# Side-chain replacements in a minibinder against a DUF7296 family protein

The target was a DUF7296 family protein from Bacillota.

Target sequence: MDRTINTKFFTFRQNNSGGYFIINDYVARFVIIEARDANEAISKAIKITKNYSQSCPCCGKRWNLRVNDNDGTDEPMVFNTKIKEKEHKSDFGCETIIYYYNGQKEKLWYKSGN

Starting binder sequence: NPLINKLKKLLKIAKKFGAPAAKIIKALEEIMKAIKAGDDSKLKKFFIALNAQRKALKKASPKDKKILKLIGRVENIMDDIAEEYKDLVDGFFQ

The predicted pose of the binder on its target:
């Protein structure tokens, strides 16, 4: 029995649909999902985002949940940045939530004091 | 190339807003020129300018639904640019 599970991190980006982003305990500007492959990541992302969807003719769909296996990374990434060891320094919003394979969630770069 | 098409479409939309969008239009035009020229220094310069003008316009027109939707398109294109030119946002993290 193989007790080692190989996983990757898949990053899904939220579009500003309708002039705002939805940022709460479940979704943010970036949703990162640890999964065994892209198909599993997409399946989890659909469930996570199903209540936070919207389409706007001017801005497009809030969620376009398309990744492939080559998009998976060994660490949580936003763009080209390994986000676990860094702080976000600007008002260019990068609020991120990570859904780990073991079921834990981690919020990064959320603004405090709201 | 697909990013240039998105920028052209956004520019047509932004030009309909007139004077309130003028600084956003200039930044978008300079970004498109920089991408076509492969000039990463100018691309970074005008990406930063676009972010500043996006914020200024949002602050000036916080209840204007049409302007907020334009700003959303600007935020979406900025994320598209950052996805393709990942070095542009390196200064946002430490």
């Amino acid at each position: 029995m193989d007790r080692t599970i190989n996983t990757k991190f898949f990053t899904f980006r939220q579009n500003n649909s309708g002039g705002y982003f939805i940022i709460n305990d479940y979704v943010a500007r970036f949703v990162i999902i640890e999964a065994r492959d892209a198909n599993e990541a997409i399946s989890k992302a659909i469930k996570i985002t199903k209540n936070y969807s919207q389409s706007c003719p001017c801005c497009g769909k809030r969620w376009n949940l398309r990744v492939n296996d080559n998009d998976g990374t060994d660490e949580p990434m936003v763009f080209n940045t390994k986000i676990k060891e860094k702080e976000h320094k600007s008002d260019f919003g990068c609020e991120t939530i990570i859904y780990y394979y073991n079921g834990q969630k981690e919020k990064l770069w959320y603004k405090s004091g709201n | 190339n697909p990013l240039i098409n998105k920028l052209k479409k956004l520019l047509k939309i932004a030009k309909k807003f007139g004077a309130p969008a003028a600084k956003i239009i200039k930044a978008l035009e300079e970004i498109m020129k920089a991408i076509k020229a492969g000039d990463d220094s100018k691309l970074k310069k005008f990406f930063i300018a676009l972010n500043a003008q996006r914020k200024a316009l949002k602050k000036a027109s916080p209840k204007d639904k049409k302007i907020l939707k334009l700003i959303g398109r600007v935020e979406n294109i900025m994320d598209d640019i950052a996805e393709e030119y990942k070095d542009l946002v390196d200064g946002f993290f430490q």

Every structure and binding outcome described here was computationally predicted rather than measured.

## 1. Arg73Asn/Glu83Arg

Both replacements lay in binder helix 4. Arg73 had rested against target Cys58 and hydrogen-bonded to its backbone, while Glu83 had formed a salt bridge with target Arg13 and contacted target Phe79. The result was a large predicted loss, and the binder could not be placed reliably. Repulsion between the new arginine and target Arg13 may have contributed, although neither replacement was isolated.

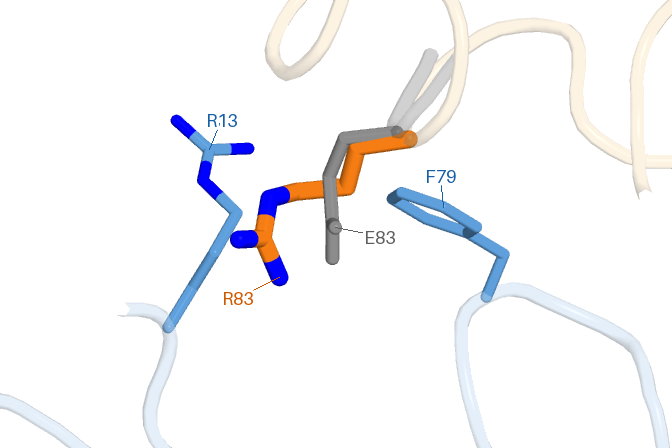
Glu83Arg, overlaid on the earlier pose near target Arg13 and Phe79, with the old side chain gray, the new one orange and target residues blue. Dashes in these pictures mark polar contacts in a single prediction; only those that persist from model to model count as bonds in the text.

## 2. Glu75Lys/Ala82Val

In helix 4, binder Glu75 had hydrogen-bonded to target Asn16, and binder Ala82 had lain against target Phe79. The pair was predicted to be severely damaging, and no dependable binding mode emerged. Either the charge reversal or crowding by the branched valine could have been responsible.

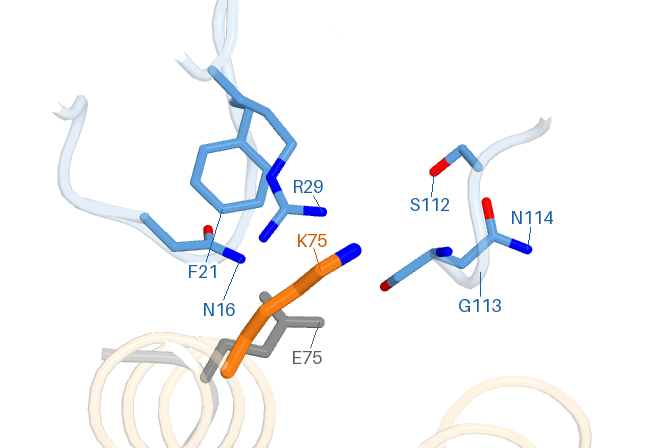
Glu75Lys, shown with target residues including Asn16, Phe21 and Arg29.

## 3. Phe92Leu

Binder Phe92, in helix 5, had contacted Ser90 and Phe92 of the target and shared a main-chain hydrogen bond with target Lys89. Leucine was predicted to destabilize the complex greatly, leaving its geometry uncertain. Since leucine is also hydrophobic, the flat aromatic ring itself probably mattered.

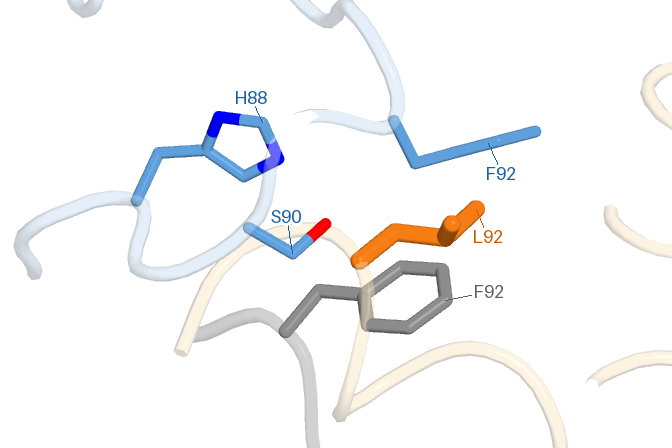
Phe92Leu, overlaid on the earlier pose beside target His88, Ser90 and Phe92.

## 4. Leu68Asn/Asp79Val

In binder helix 4, Leu68 had only grazed target Gly19. Binder Asp79 had formed a salt bridge with target Arg29, touched target Arg13 and Phe92, and hydrogen-bonded to that Arg13 through its own backbone. The design was far inferior by the score and had no trustworthy placement. Asparagine and valine both suit helices poorly, so a weakened helix was one possible cause.

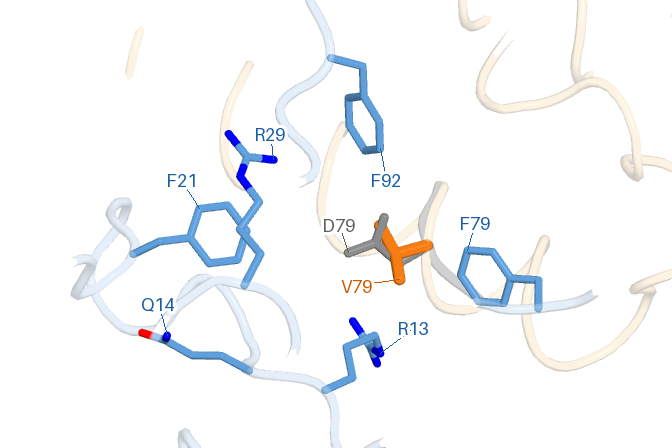
Asp79Val among target residues including Arg13, Arg29 and Phe92.

## 5. Asn76His

Binder Asn76, in helix 4, had nestled against target Asn15 and Asn16, hydrogen-bonding to the backbone of the latter. Histidine brought a predicted loss, and its contacts could not be assigned with confidence. Its ring may have been too bulky to reproduce the fit of the small amide against this loop.

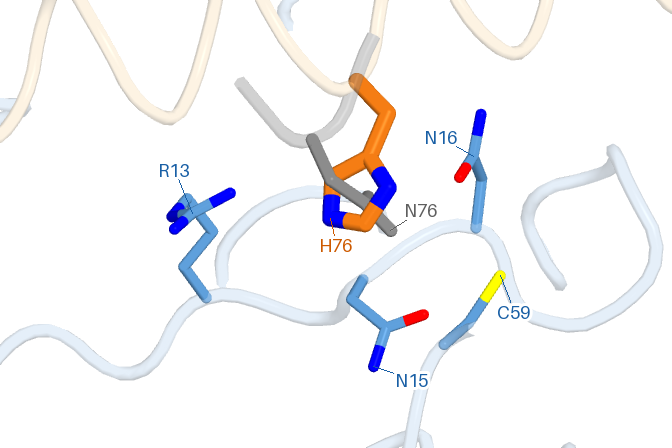
Asn76His with target Arg13, Asn15, Asn16 and Cys59.

## 6. Phe92Tyr

This replacement added a hydroxyl to the helix 5 ring that had lain against target Ser90 and Phe92. It was predicted to be damaging. Tyrosine merely brushed target Ser90, Asp91 and Phe92, although binder Phe93 gained contact with target Val78. The loss was smaller than with leucine, suggesting that the site favored an aromatic ring, preferably without a polar tip.

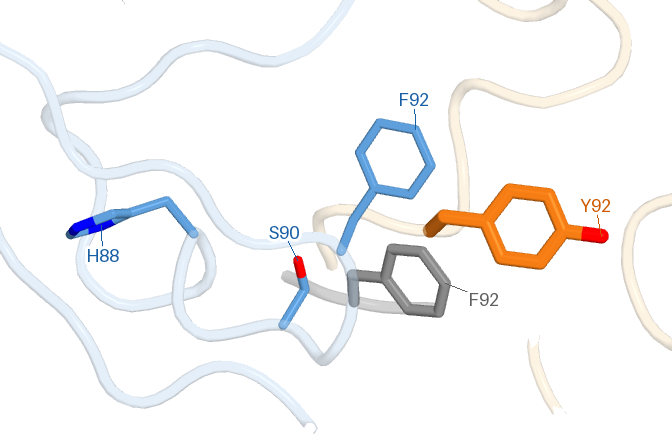
Phe92Tyr beside target His88, Ser90 and Phe92.

## 7. Asp79Val/Lys86Ile

Valine again replaced binder Asp79, which had engaged target Arg13, Arg29 and Phe92. In helix 5, binder Lys86 had leaned on target Phe79 and Asn80. A large predicted loss followed, with no reliable model of the complex. Valine was a plausible culprit, being shared with design 4, but each design also carried another replacement.

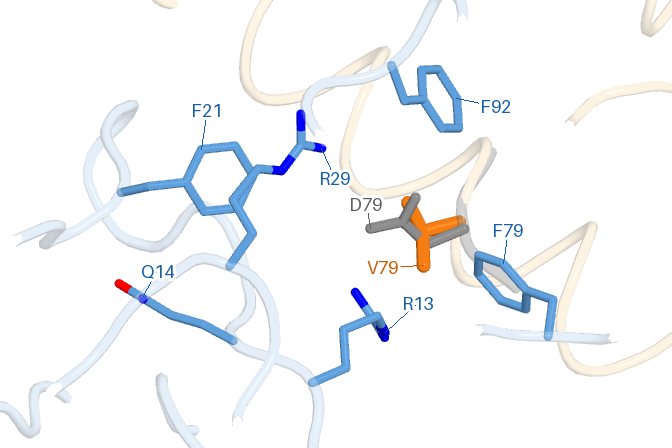
Asp79Val, drawn with target residues including Arg13, Arg29 and Phe79.

## 8. Lys55Gln

Binder Lys55, in helix 3, had formed a salt bridge with target Asp91. Glutamine was predicted to be tolerated, making essentially no difference, and the starting design remained the running best. The amide still touched target Asp91 and hydrogen-bonded to it, which apparently compensated for the missing charge.

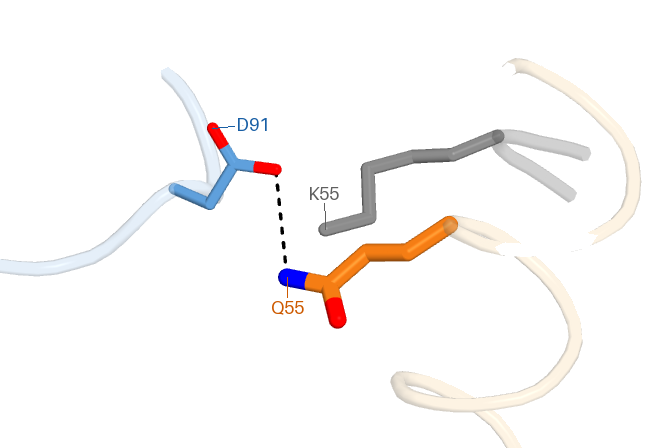
Lys55Gln next to target Asp91.

## 9. Asp79Gly

This design removed the helix 4 side chain that had paired with target Arg29 and touched target Arg13 and Phe92. The replacement was predicted to be advantageous and was carried forward in the new running best. Glycine made only glancing contact with target Arg13 and Phe79, while binder Gln94 gained a main-chain hydrogen bond with target Ser90. Glycine usually weakens a helix, so relief of crowding, or of the cost of burying a carboxylate, may have outweighed both that penalty and the lost salt bridge.

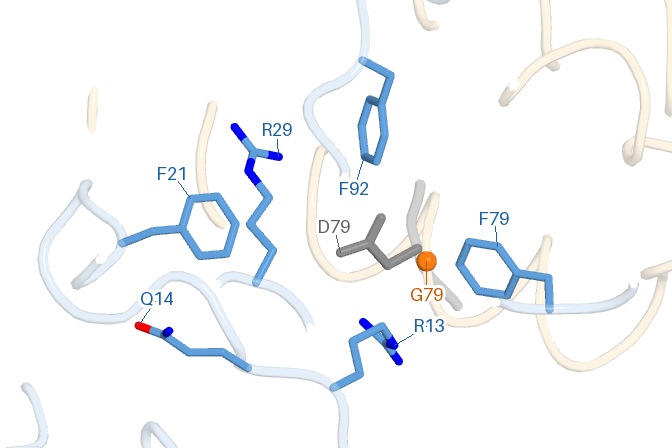
Asp79Gly with target Arg13, Gln14, Phe21, Arg29, Phe79 and Phe92.

## 10. Phe93Arg

In the running best, binder Phe93 of helix 5 had sat against target Phe79, Phe92 and Cys94, its backbone hydrogen-bonding to target His88. Arginine was predicted to destabilize the complex. It found no consistent partner, the contacts of binder Phe92 shifted, and binder Gln94 lost its interactions with target Lys86 and Lys89. A charged side chain probably suited this nonpolar patch poorly.

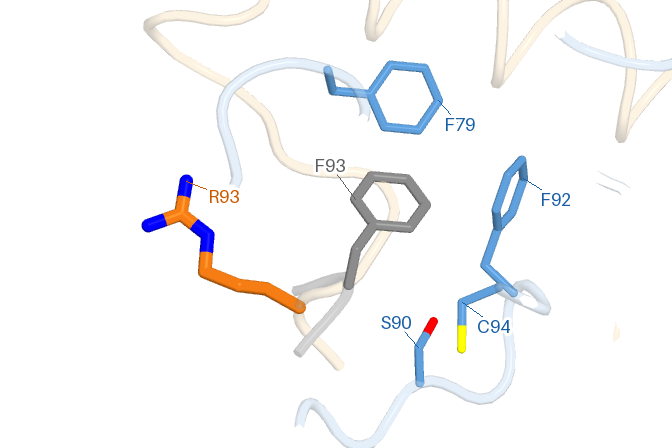
Phe93Arg with target Phe79, Ser90, Phe92 and Cys94.

## 11. Glu83Val/Lys86Met

Nonpolar residues replaced binder Glu83, which had paired with target Arg13 and touched target Phe79, and binder Lys86, which had contacted target Phe79 and Asn80. By the score, the design was far inferior to the running best, and its position on the target was uncertain. Losing the salt bridge was a likely cause, though the methionine could not be excluded.

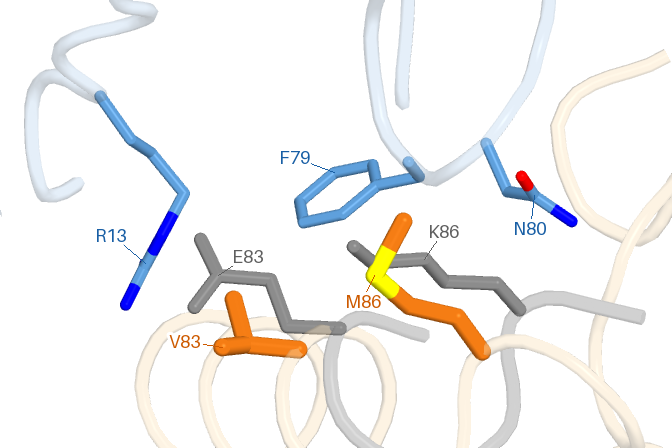
Glu83Val/Lys86Met near target Arg13, Phe79 and Asn80.

## 12. Gly72Glu/Glu75Met

In helix 4, binder Gly72 had lightly touched target Asn16, while binder Glu75 had hydrogen-bonded to that residue and contacted target Phe92. The predicted loss was large, and no convincing arrangement was found. Glutamate may have lacked room at position 72, and methionine could not have kept the same hydrogen bond, but these effects were not separated.

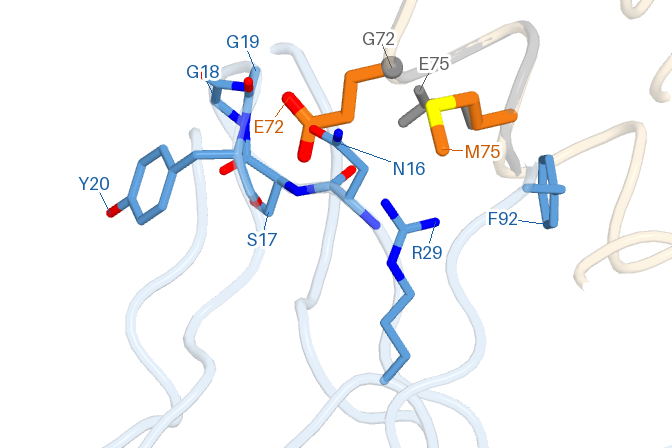
Gly72Glu/Glu75Met, overlaid on the earlier pose near target Asn16 to Tyr20, Arg29 and Phe92.

## 13. Arg73Gln

Binder Arg73, in helix 4, had lain across target Cys58 and Cys59 and hydrogen-bonded to the backbone of the former. Glutamine was predicted to be damaging. It retained the hydrogen bond and the Cys59 contact but no longer packed against Cys58, and binder Gln94 lost its bond to target Ser90. The longer arginine probably covered this loop more fully.

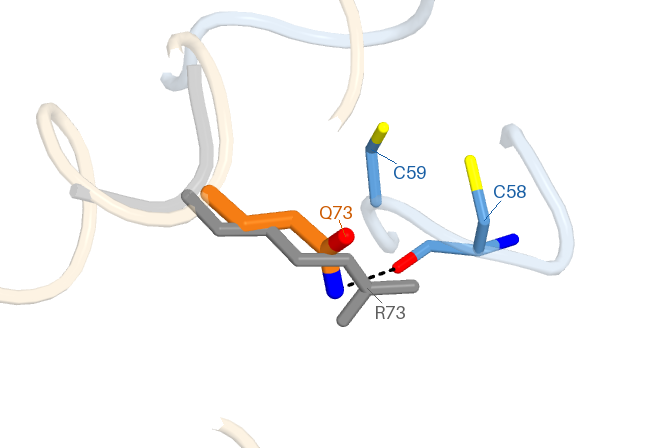
Arg73Gln beside target Cys58 and Cys59.

## 14. Met78Tyr

Binder Met78, in helix 4, had rested on target Phe92. The tyrosine design was inferior by the score. That contact persisted, but binder Phe93 exchanged target Phe92 for target Thr81 and Ser90. Binder Lys69 also parted from target Gly18, and binder Phe92 lost a backbone hydrogen bond to target Ser90. The rigid ring may have shifted the binder where flexible methionine had adapted.

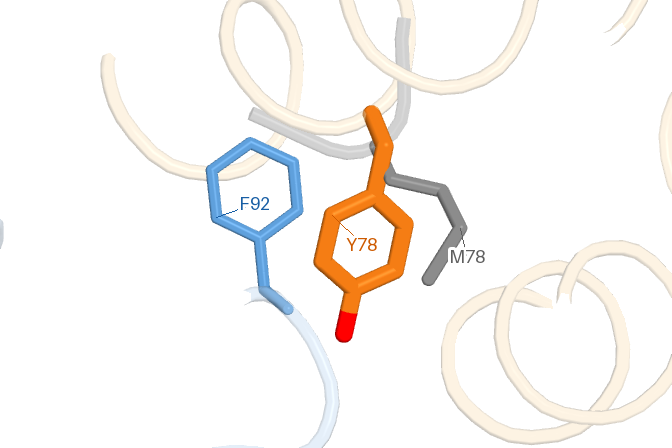
Met78Tyr next to target Phe92.

## 15. Glu83Lys

This replacement reversed the charge of binder Glu83, the helix 4 partner of target Arg13 and Phe79. It was predicted to destabilize the complex severely. Lysine left both residues and hydrogen-bonded to the backbone of target Arg66, and contacts were lost at binder Lys69, Phe92 and Gln94. Together with designs 1 and 11, this suggested that target Arg13 needed an acidic partner here.

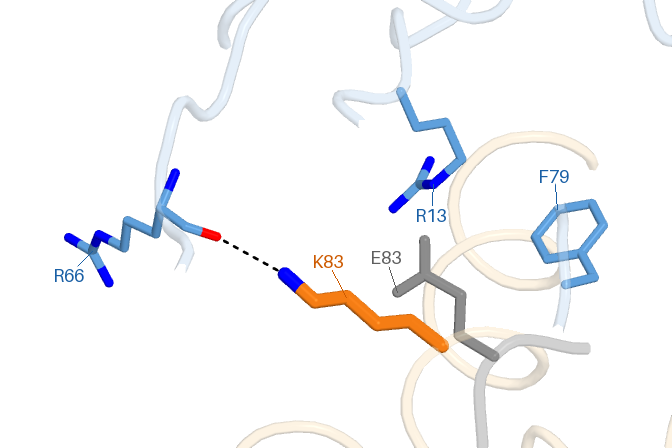
Glu83Lys with target Arg13, Arg66 and Phe79.

## 16. Ala82Thr

Binder Ala82, in helix 4, had abutted target Phe79. Threonine produced a large predicted loss, although it kept that contact. Binder Arg54 and Glu75 gained salt bridges with target Asp91 and Arg29, respectively, while binder Asn51, Phe92 and Gln94 lost interactions. These exchanges did not explain the size of the loss. As with valine in design 2, a branched side chain may have fitted poorly against the ring.

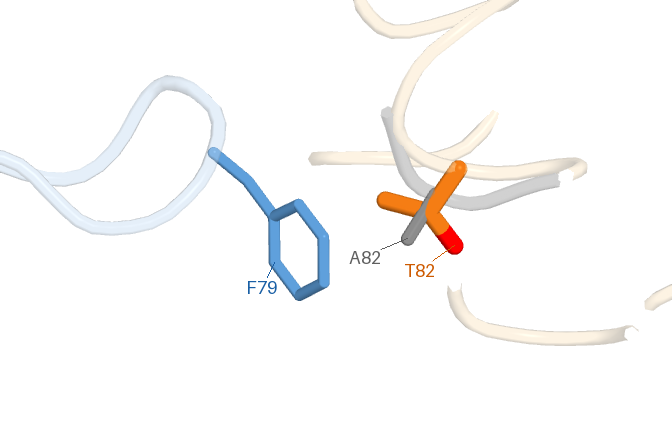
Ala82Thr beside target Phe79.

## 17. Lys86Trp/Gln94Trp

Binder Lys86, in helix 5, had contacted target Phe79 and Asn80. The binder's terminal Gln94 had touched target Lys86 and made main-chain hydrogen bonds with target Lys89 and Ser90. The pair gave a large predicted gain, and both replacements joined Asp79Gly in the running best.

Binder Trp86 lay against target Asn80, whereas binder Trp94 spread across target Val78, Thr81, Lys86, His88, Cys94 and Trp109. Binder Arg54, Asn76 and Glu83 gained interactions with target Asp91, Asn15 and Arg13, respectively, although binder Asp87 and Phe92 lost hydrogen bonds. Burial of the large terminal indole on a partly nonpolar surface was a plausible explanation, but neither tryptophan was tested alone.

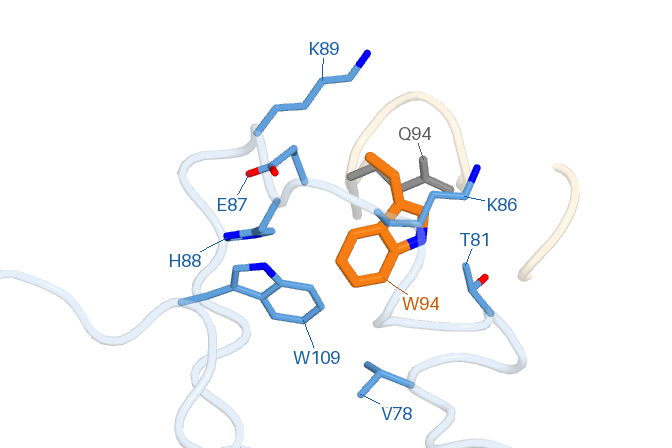
Gln94Trp among target residues including Val78, Thr81, Lys86, His88 and Trp109.

## 18. Lys55Asn/Phe93Trp

Binder Lys55, in helix 3, had paired with target Asp91. Binder Phe93, in helix 5, had contacted target Phe79, Phe92 and Cys94 and shared a main-chain hydrogen bond with target Lys89. The combination was predicted to be highly damaging. Asparagine hydrogen-bonded to target Asp91, but tryptophan only skimmed target His88, Ser90 and Asp91. Binder Asn51 and Arg54 lost their bonds to target Asp91, as did binder Asn76 to target Asn15. The indole may have been too large for the site, though the shorter side chain at position 55 could also have contributed.

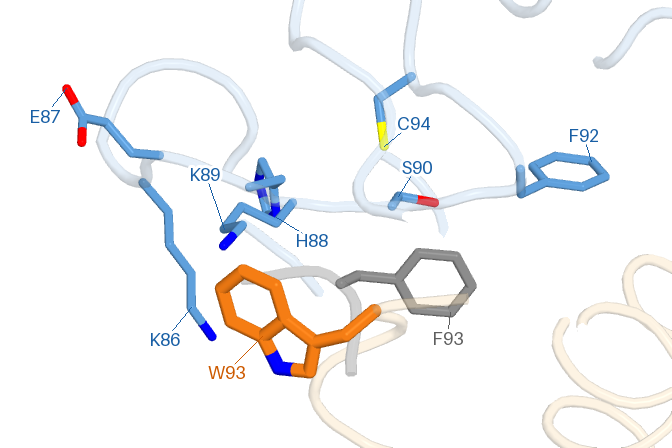
Phe93Trp with target residues including His88, Lys89, Ser90, Phe92 and Cys94.

## The resulting binder and the preferences of the target

The best design overall was design 17, which carried Asp79Gly/Lys86Trp/Gln94Trp. It was far superior to the starting design by the score, and its interface was predicted with confidence.

Final binder sequence: NPLINKLKKLLKIAKKFGAPAAKIIKALEEIMKAIKAGDDSKLKKFFIALNAQRKALKKASPKDKKILKLIGRVENIMGDIAEEYWDLVDGFFW

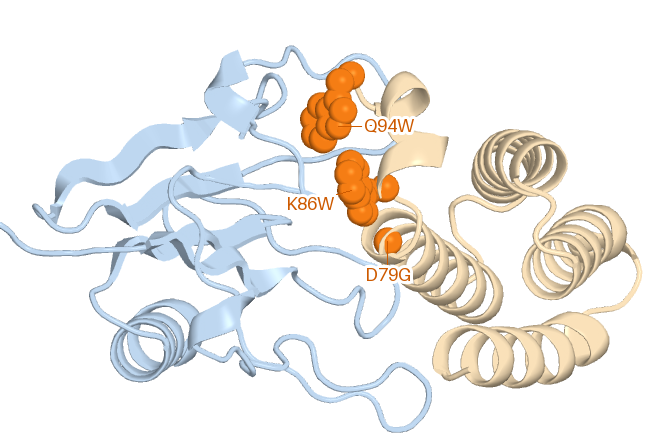
The whole final complex, with the target pale blue, the binder pale orange and the side chains that differ from the start as orange spheres.

The predictions favored an interface carried mainly by binder helices 4 and 5 and the terminal residue, lying across the target's loops. In helix 4, they favored acidic Glu83 opposite target Arg13, long Arg73 over target Cys58, compact Asn76 against target Asn15 and Asn16, and flexible Met78 on target Phe92. Small side chains were preferred at binder positions 79 and 82, even at the cost of a salt bridge at position 79.

Toward the binder's C terminus, the predictions favored aromatic residues of particular sizes: phenylalanine at positions 92 and 93 against target Phe92, and tryptophans at 86 and 94, supported only as a pair. Helix 3 supplied polar partners for target Asp91, with lysine and glutamine serving about equally at binder position 55.

The predictions argued against positive charge at binder positions 83 and 93, branching at 82, leucine or tyrosine at 92, histidine at 76, tyrosine at 78, and shortening of Arg73. Valine at 79 or 83, tryptophan at 93 and replacements of Glu75 also appeared unfavorable, although each was seen only alongside another change.